Side-chain changes in a minibinder for a cupin domain

The target was an (S)-ureidoglycine aminohydrolase cupin domain-containing protein.

Target sequence: MSDRLIRFDKAAMEPETGAPDKAKVRSGRPTQKTWNFEDDGNGLFAGIWESSAGEWDVEYTEWEFFHILEGVSVLTEEGGEPVKLTAGDSFVIRPGFKGRWRVVEPTKKHYVVKV

Starting binder: NLNLSGEERARLRAVELLYKYAQENGLPYSFEEIEEAYIKGDLKKIPKIINQLPPKQAKESYRALFKYLQYLSQ

Predicted structure:
């Protein structure tokens, strides 16, 4: 496989682990794993993200496309209606989104981020 | 070294790195200017500064910025 074609193979990479800051957590003890497979050196990132159940506040300054691979989540913008996220769903989040992410069943997504 | 959140630590790391590289390359940005841009989430100004760096330093700066933004969005 050439440097121009990149497989998202979790087994070939150790994930970065993390969690939302405690002050942002509304419920549960969500923890995340991120495998970042694309990094063009110019602010384009792509990979796999997984989170255990919980709910926390989010604020997007960057653009993100994501596609849900597994699980059940609910994403709610401030002032907006809750949006259910399940396997097969795709979305774009534009800069300025402020709200909360609730992981009901452990959720996995492919993402593309441009900063 | 006080009770910095993960977000605050990631922001400080990104600001310190960019300031260091800006100084090494003779770019006229103060620490405070860079920090203000990060606090405001100014994704026009920050990339304009980063893109003046040599490729390796730019890549590292974008990675640090990404880690900071992940604390805000994840």
């Amino acid at each position: 496989m050439s440097d121009r074609l990149i497989r998202f193979d979790k087994a070939a990479m150790e994930p970065e682990t993390g969690a939302p800051d405690k002050a942002k957590v509304r419920s549960g003890r969500p923890t995340q794993k991120t495998w970042n497979f694309e990094d063009d050196g110019n602010g384009l990132f792509a990979g796999i993200w997984e989170s255990s159940a919980g709910e926390w506040d989010v604020e997007y300054t960057e653009w993100e496309f994501f596609h849900i691979l597994e699980g059940v989540s609910v994403l709610t913008e401030e002032g907006g209606e809750p949006v259910k996220l399940t396997a097969g769903d795709s979305f774009v989040i534009r800069p300025g989104f402020k709200g909360r992410w609730r992981v009901v069943e452990p959720t996995k997504k492919h993402y593309v981020v441009k900063v | 070294n006080l009770n910095l959140s993960g977000e605050e630590r990631a922001r400080l790391r990104a600001v310190e790195l960019l300031y260091k590289y800006a100084q090494e390359n003779g770019l006229p940005y103060s620490f405070e200017e860079i920090e203000e841009a990060y606090i405001k989430g100014d994704l026009k100004k920050i990339p304009k500064i980063i893109n003046q760096l040599p490729p390796k330093q730019a890549k590292e700066s974008y990675r640090a910025l990404f880690k900071y933004l992940q604390y805000l969005s994840q």

All structures and changes in binding described here were computed, not measured.

The first mutant put methionine in place of Ala58, isoleucine in place of Lys59 and phenylalanine in place of Tyr62, all in the binder's fourth helix. Ala58 had grazed the target's Gly41, Lys59 had rested on it, and Tyr62 had covered Gly41, Asn42, Gly43 and Val115. The mutant was predicted to bind far worse than the starting design and could not be placed reliably. Greasier side chains may have suited this loop's polar backbone poorly.

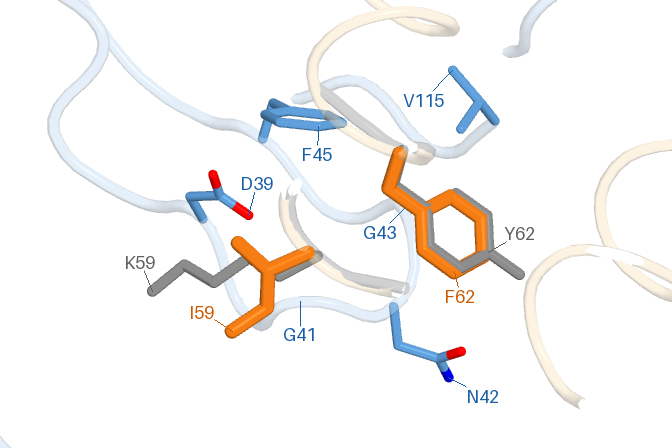
Phe62 and Ile59, laid onto the earlier pose near the target's Gly41 to Gly43, with old side chains gray, new ones orange and target residues blue. Here and below, any dashes link polar atoms that lie close in one sampled model; some don't hold up in repeat predictions, and the text doesn't count them.

Leucine in place of Phe66, valine in place of Leu69 and phenylalanine in place of Tyr71 came next. Phe66 had lain against the target's Phe45, Tyr111 and Val113, Leu69 against Thr61, Glu62 and Val115, and Tyr71 had a backbone hydrogen bond with Lys24. Predicted binding was worse. Leu66 reached only Phe45, Val69 only Glu62, and the Lys24 bond disappeared. The smaller side chains probably left hydrophobic surface uncovered.

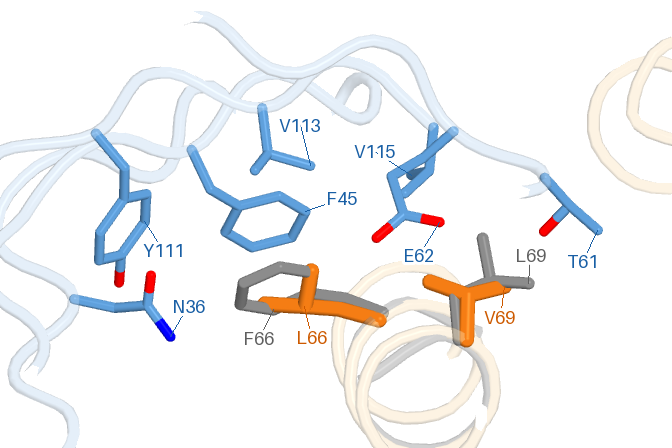
Leu66 and Val69 with the target's Phe45, Glu62, Tyr111 and Val113.

Another mutant had asparagine in place of Lys59, methionine in place of Phe66 and arginine in place of Lys67, which had formed a salt bridge with the target's Glu16. It was predicted to bind far worse, and its position was uncertain. Arginine preserved the charge, so the lost aromatic ring was a likelier cause, though no change was isolated.

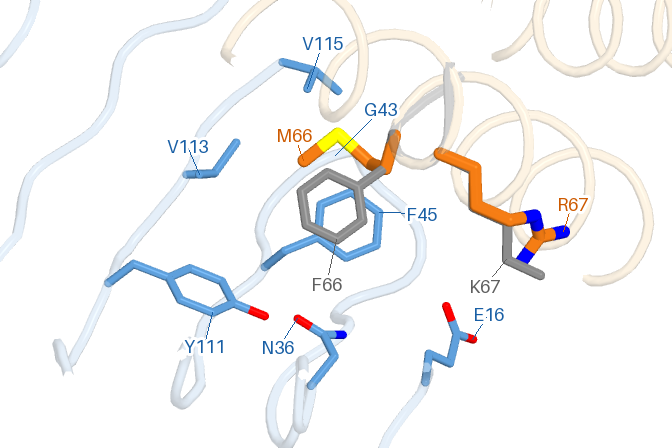
Met66 and Arg67, laid onto the earlier pose near the target's Phe45 and Glu16.

Tyrosine in place of Gly6, whose backbone in the first helix had bonded to the target's Asp21, was paired with leucine in place of the loop-covering Tyr62. Binding was expected to be far worse. No dependable complex emerged to show whether added bulk or the missing ring mattered more.

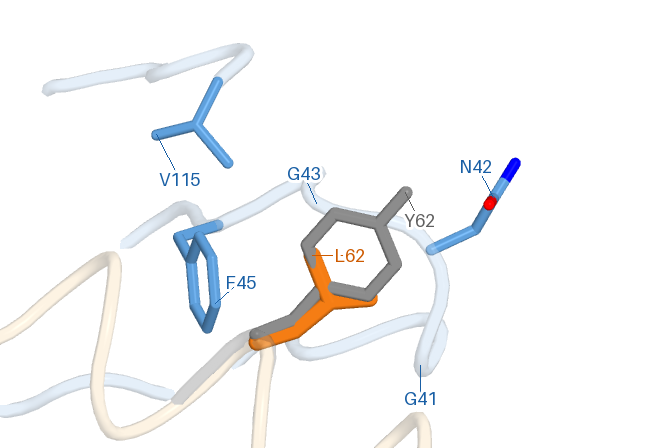
Leu62, laid onto the earlier pose near the target's Asn42, Gly43 and Val115.

Arginine in place of Tyr62 and tyrosine in place of Phe66 were joined by histidine in place of the terminal Gln74, which had bonded to the target's Trp49 and Trp56. This mutant was predicted to bind far worse. Arg62 hydrogen-bonded to the backbone of Gly41, Tyr66 to Tyr111 and His74 to Glu64, but both Arg62 and the binder's Leu43 lost touch with Val115. The new polar bonds apparently did not repay the lost packing.

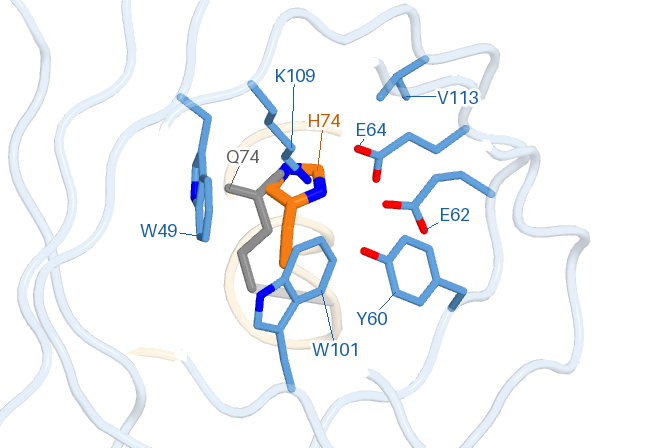
His74 with the target's Trp49, Tyr60, Glu64 and Lys109.

Glutamine in place of Asn51, a third-helix residue that had brushed the target's Asn42, came with valine in place of Phe66. The prediction was for far worse binding, with no trustworthy placement. Valine, short and unfavorable in helices, was probably a poor substitute for the ring.

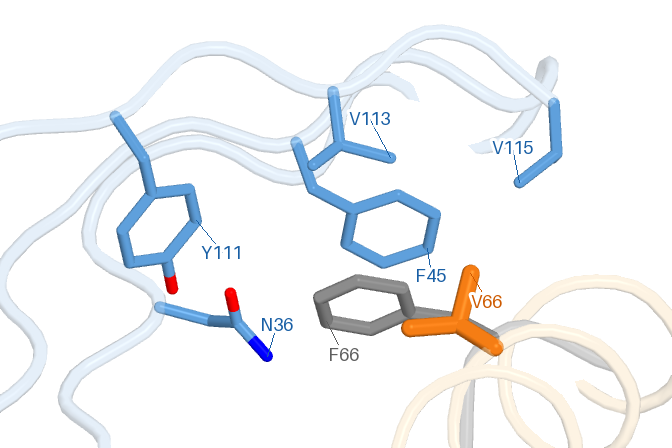
Val66 with the target's Phe45, Tyr111 and Val113.

The next changes were glycine in place of Phe66, asparagine in place of Lys67 and tryptophan in place of Leu72, whose backbone had paired with that of the target's Glu59. The mutant was predicted to bind far worse, and its docking was unresolved. Removing both the ring and the charge facing Glu16 could have accounted for this.

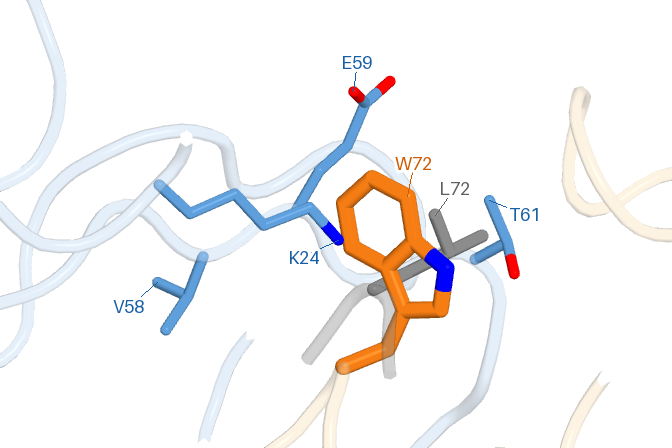
Trp72 with the target's Lys24, Val58 and Glu59.

Leucine in place of Phe66 was then combined with glycine in place of Leu69, altering the residues that had covered the target's Tyr111 and Thr61, respectively. Modelled binding was far worse. Leu66 met Phe45 and Val115, while Gly69 scarcely reached Glu62. Glycine likely left a gap and loosened the helix.

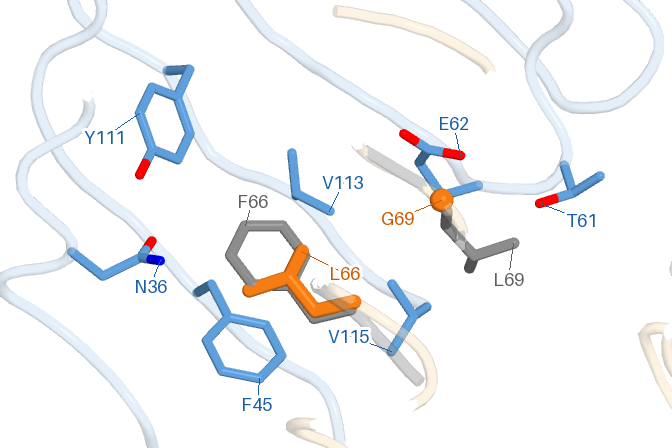
Leu66 and Gly69 with the target's Phe45, Glu62 and Val115.

Lysine in place of Glu7 accompanied threonine in place of Tyr62. Glu7 had made a salt bridge with the target's Lys24 and a backbone bond with Asp21, despite sharing the latter's charge. The pair was predicted to bind far worse and yielded no credible arrangement. Lys7 may have repelled Lys24, and threonine was presumably too short to cover the loop.

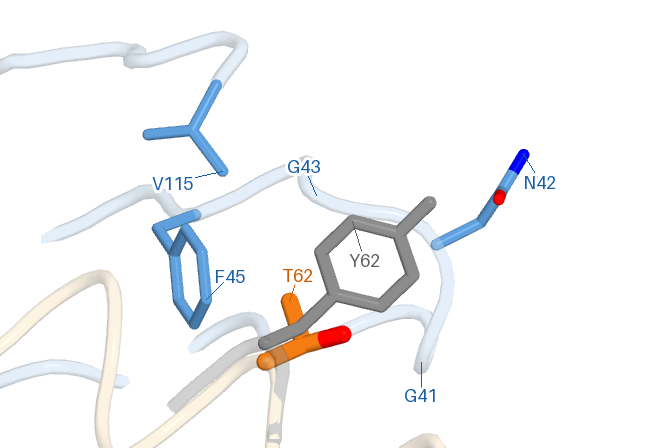
Thr62 with the target's Gly41, Asn42, Gly43 and Val115.

A further mutant carried arginine in place of Tyr21, glutamine in place of Asn51 and lysine in place of Ala58. The binder's Tyr21 had made no lasting contact, while the other two had skimmed the target's Asn42 and Gly41. It was predicted to bind better and became the running best, with all three changes kept. Lys58 hydrogen-bonded to Asn42, Gln51 only brushed it, Arg21 made no steady contact, and Tyr71 lost its bond to Lys24. Longer polar side chains may have suited the loop's edge, but the credit could not be divided.

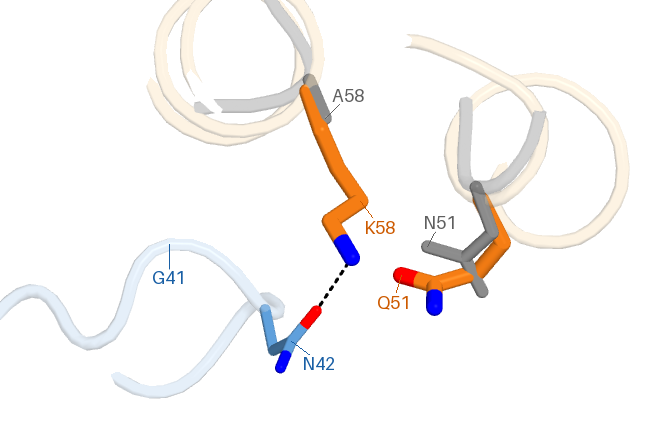
Lys58 and Gln51 with the target's Gly41 and Asn42.

On that background came proline in place of Gly6, the backbone partner of the target's Asp21, and asparagine in place of Pro47, which had no steady contact. Predicted binding improved, and this mutant became the running best. Pro6 only grazed Asp21, and Asn47 only grazed Val115. Gln51 took over the Asn42 bond from Lys58, and Phe66 also reached Asn36. The new residues' own contacts explained little, though proline is often favorable at the start of a helix and disruptive within one.

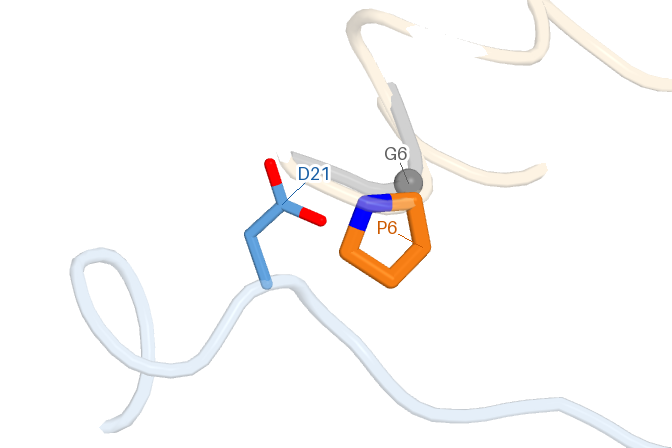
Pro6 with the target's Asp21.

Aspartate in place of Glu8, which had brushed the target's Asp21, was tried with tyrosine in place of Phe66. The mutant was predicted to bind worse than the running best. Tyr66 kept Phe45 and Val113 but lost Asn36 and Tyr111, and the binder's Ser5 lost its hydrogen bond to Asp21. The added hydroxyl may have fitted the patch poorly.

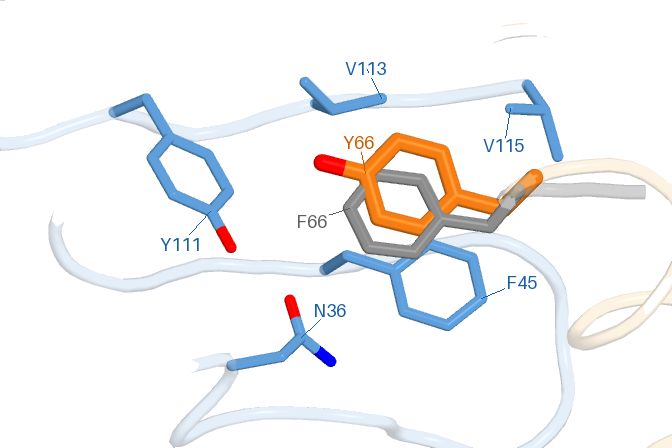
Tyr66 with the target's Asn36, Phe45, Tyr111 and Val113.

Tyrosine in place of Glu7 and asparagine in place of Lys59 altered the partners of the target's Lys24 and Gly41. Binding was computed to be far worse. Tyr7 lay against Asp21 without the salt bridge or backbone bond, while Asn59 still rested on Gly41. That pointed to the loss of Glu7, although Lys59's charge might also have helped on this acidic target.

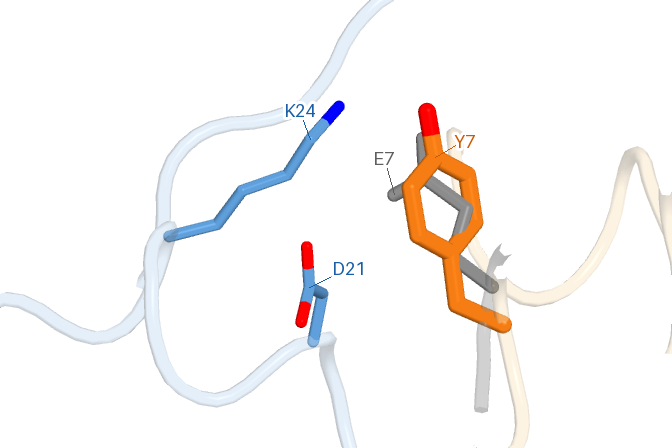
Tyr7 with the target's Asp21 and Lys24.

Tryptophan in place of Ser5, the loop residue bonded to the target's Asp21, came with leucine in place of Phe66. This mutant was predicted to bind far worse. Trp5 leaned on Ala23 instead, and Leu66 held only Phe45. A hydrogen bond and broad aromatic packing had seemingly been traded for weaker contacts.

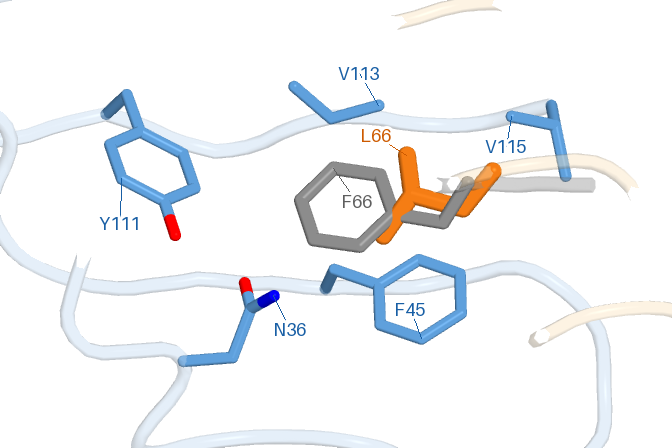
Leu66 with the target's Asn36, Phe45, Tyr111 and Val113.

Next were tryptophan in place of Leu43, asparagine in place of Tyr62 and histidine in place of Lys67. Leu43, in the third helix, had covered the target's Thr61, Glu62 and Val115, Tyr62 had shared Val115, and Lys67 had paired with Glu16. Far worse binding was predicted. Trp43 hydrogen-bonded to Thr61, Asn62 to Asp39 and Gly43, and His67 to Glu16. However, Asn62 missed Val115, and the salt bridges to Glu16 and from the binder's Arg63 to Asp39 vanished, losses that probably outweighed the new bonds.

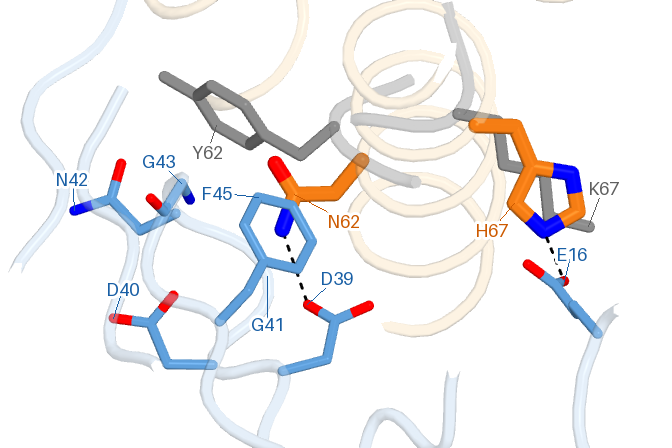
Asn62 and His67 with the target's Glu16, Asp39 and Gly43.

Aspartate in place of Ser5 and glycine in place of Arg63 changed the partners of the target's Asp21 and Asp39. The mutant was predicted to bind worse. Asp5 sat near the like-charged Asp21, Glu7 lost its backbone bond there, and Gly63 could form no salt bridge. Both changes plausibly worsened the charge match.

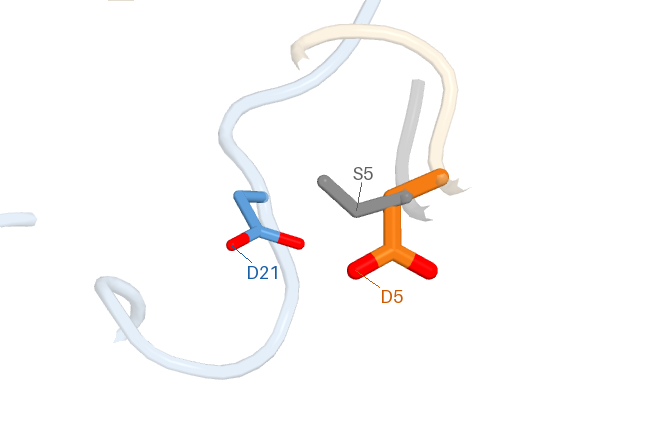
Asp5 with the target's Asp21.

Arginine in place of both Lys58 and Lys59 altered a pair that had bordered the target's Gly41. Predicted binding was about the same, and the running best stood. Arg58 only skimmed the loop, while Arg59 added a salt bridge and a backbone bond to Asp39. Arg63 had already engaged that aspartate, so another partner perhaps added little.

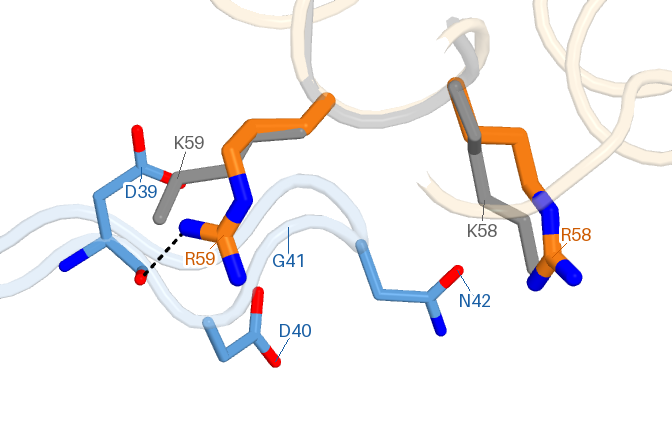
Arg58 and Arg59 with the target's Asp39, Gly41 and Asn42.

The best design overall carried Pro6, Arg21, Asn47, Gln51 and Lys58. It was predicted to bind far better than the start, with a confidently modelled interface.

Final binder: NLNLSPEERARLRAVELLYKRAQENGLPYSFEEIEEAYIKGDLKKINKIIQQLPPKQKKESYRALFKYLQYLSQ

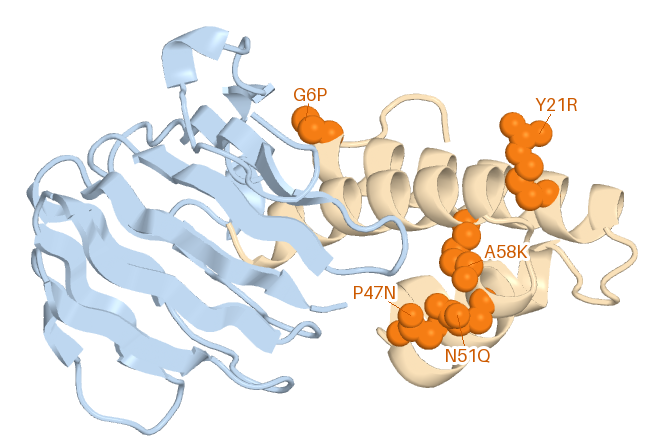
The final complex, with the target pale blue, the binder pale orange and changed side chains as orange spheres.

Because changes always came in groups, single preferences remained inferences. The predictions favored a fourth helix with phenylalanine at 66, against the target's Asn36, Phe45, Tyr111 and Val113, and tyrosine at 62, over Asn42, Gly43 and Val115. Every mutant altering either was predicted to bind worse. The binder's Leu43, Leu65 and Leu69 completed the hydrophobic cover around Val115.

Around this core, the predictions favored matched polar partners: the binder's Arg63 and Lys67 for the target's Asp39 and Glu16, Glu7 for Lys24, Ser5 for Asp21, and Gln51 for Asn42. Binder residues 72 to 74 supplied hydrogen bonds to the target's Trp49, Glu59, Tyr60, Glu62, Glu64 and Lys109, and lysine or arginine served at binder positions 58 and 59. The predictions disfavored shrinking the core side chains, adding an acid beside Asp21, and trading packing or salt bridges for extra hydrogen bonds. The predicted gains came from changes at the margins that left the core residues in place.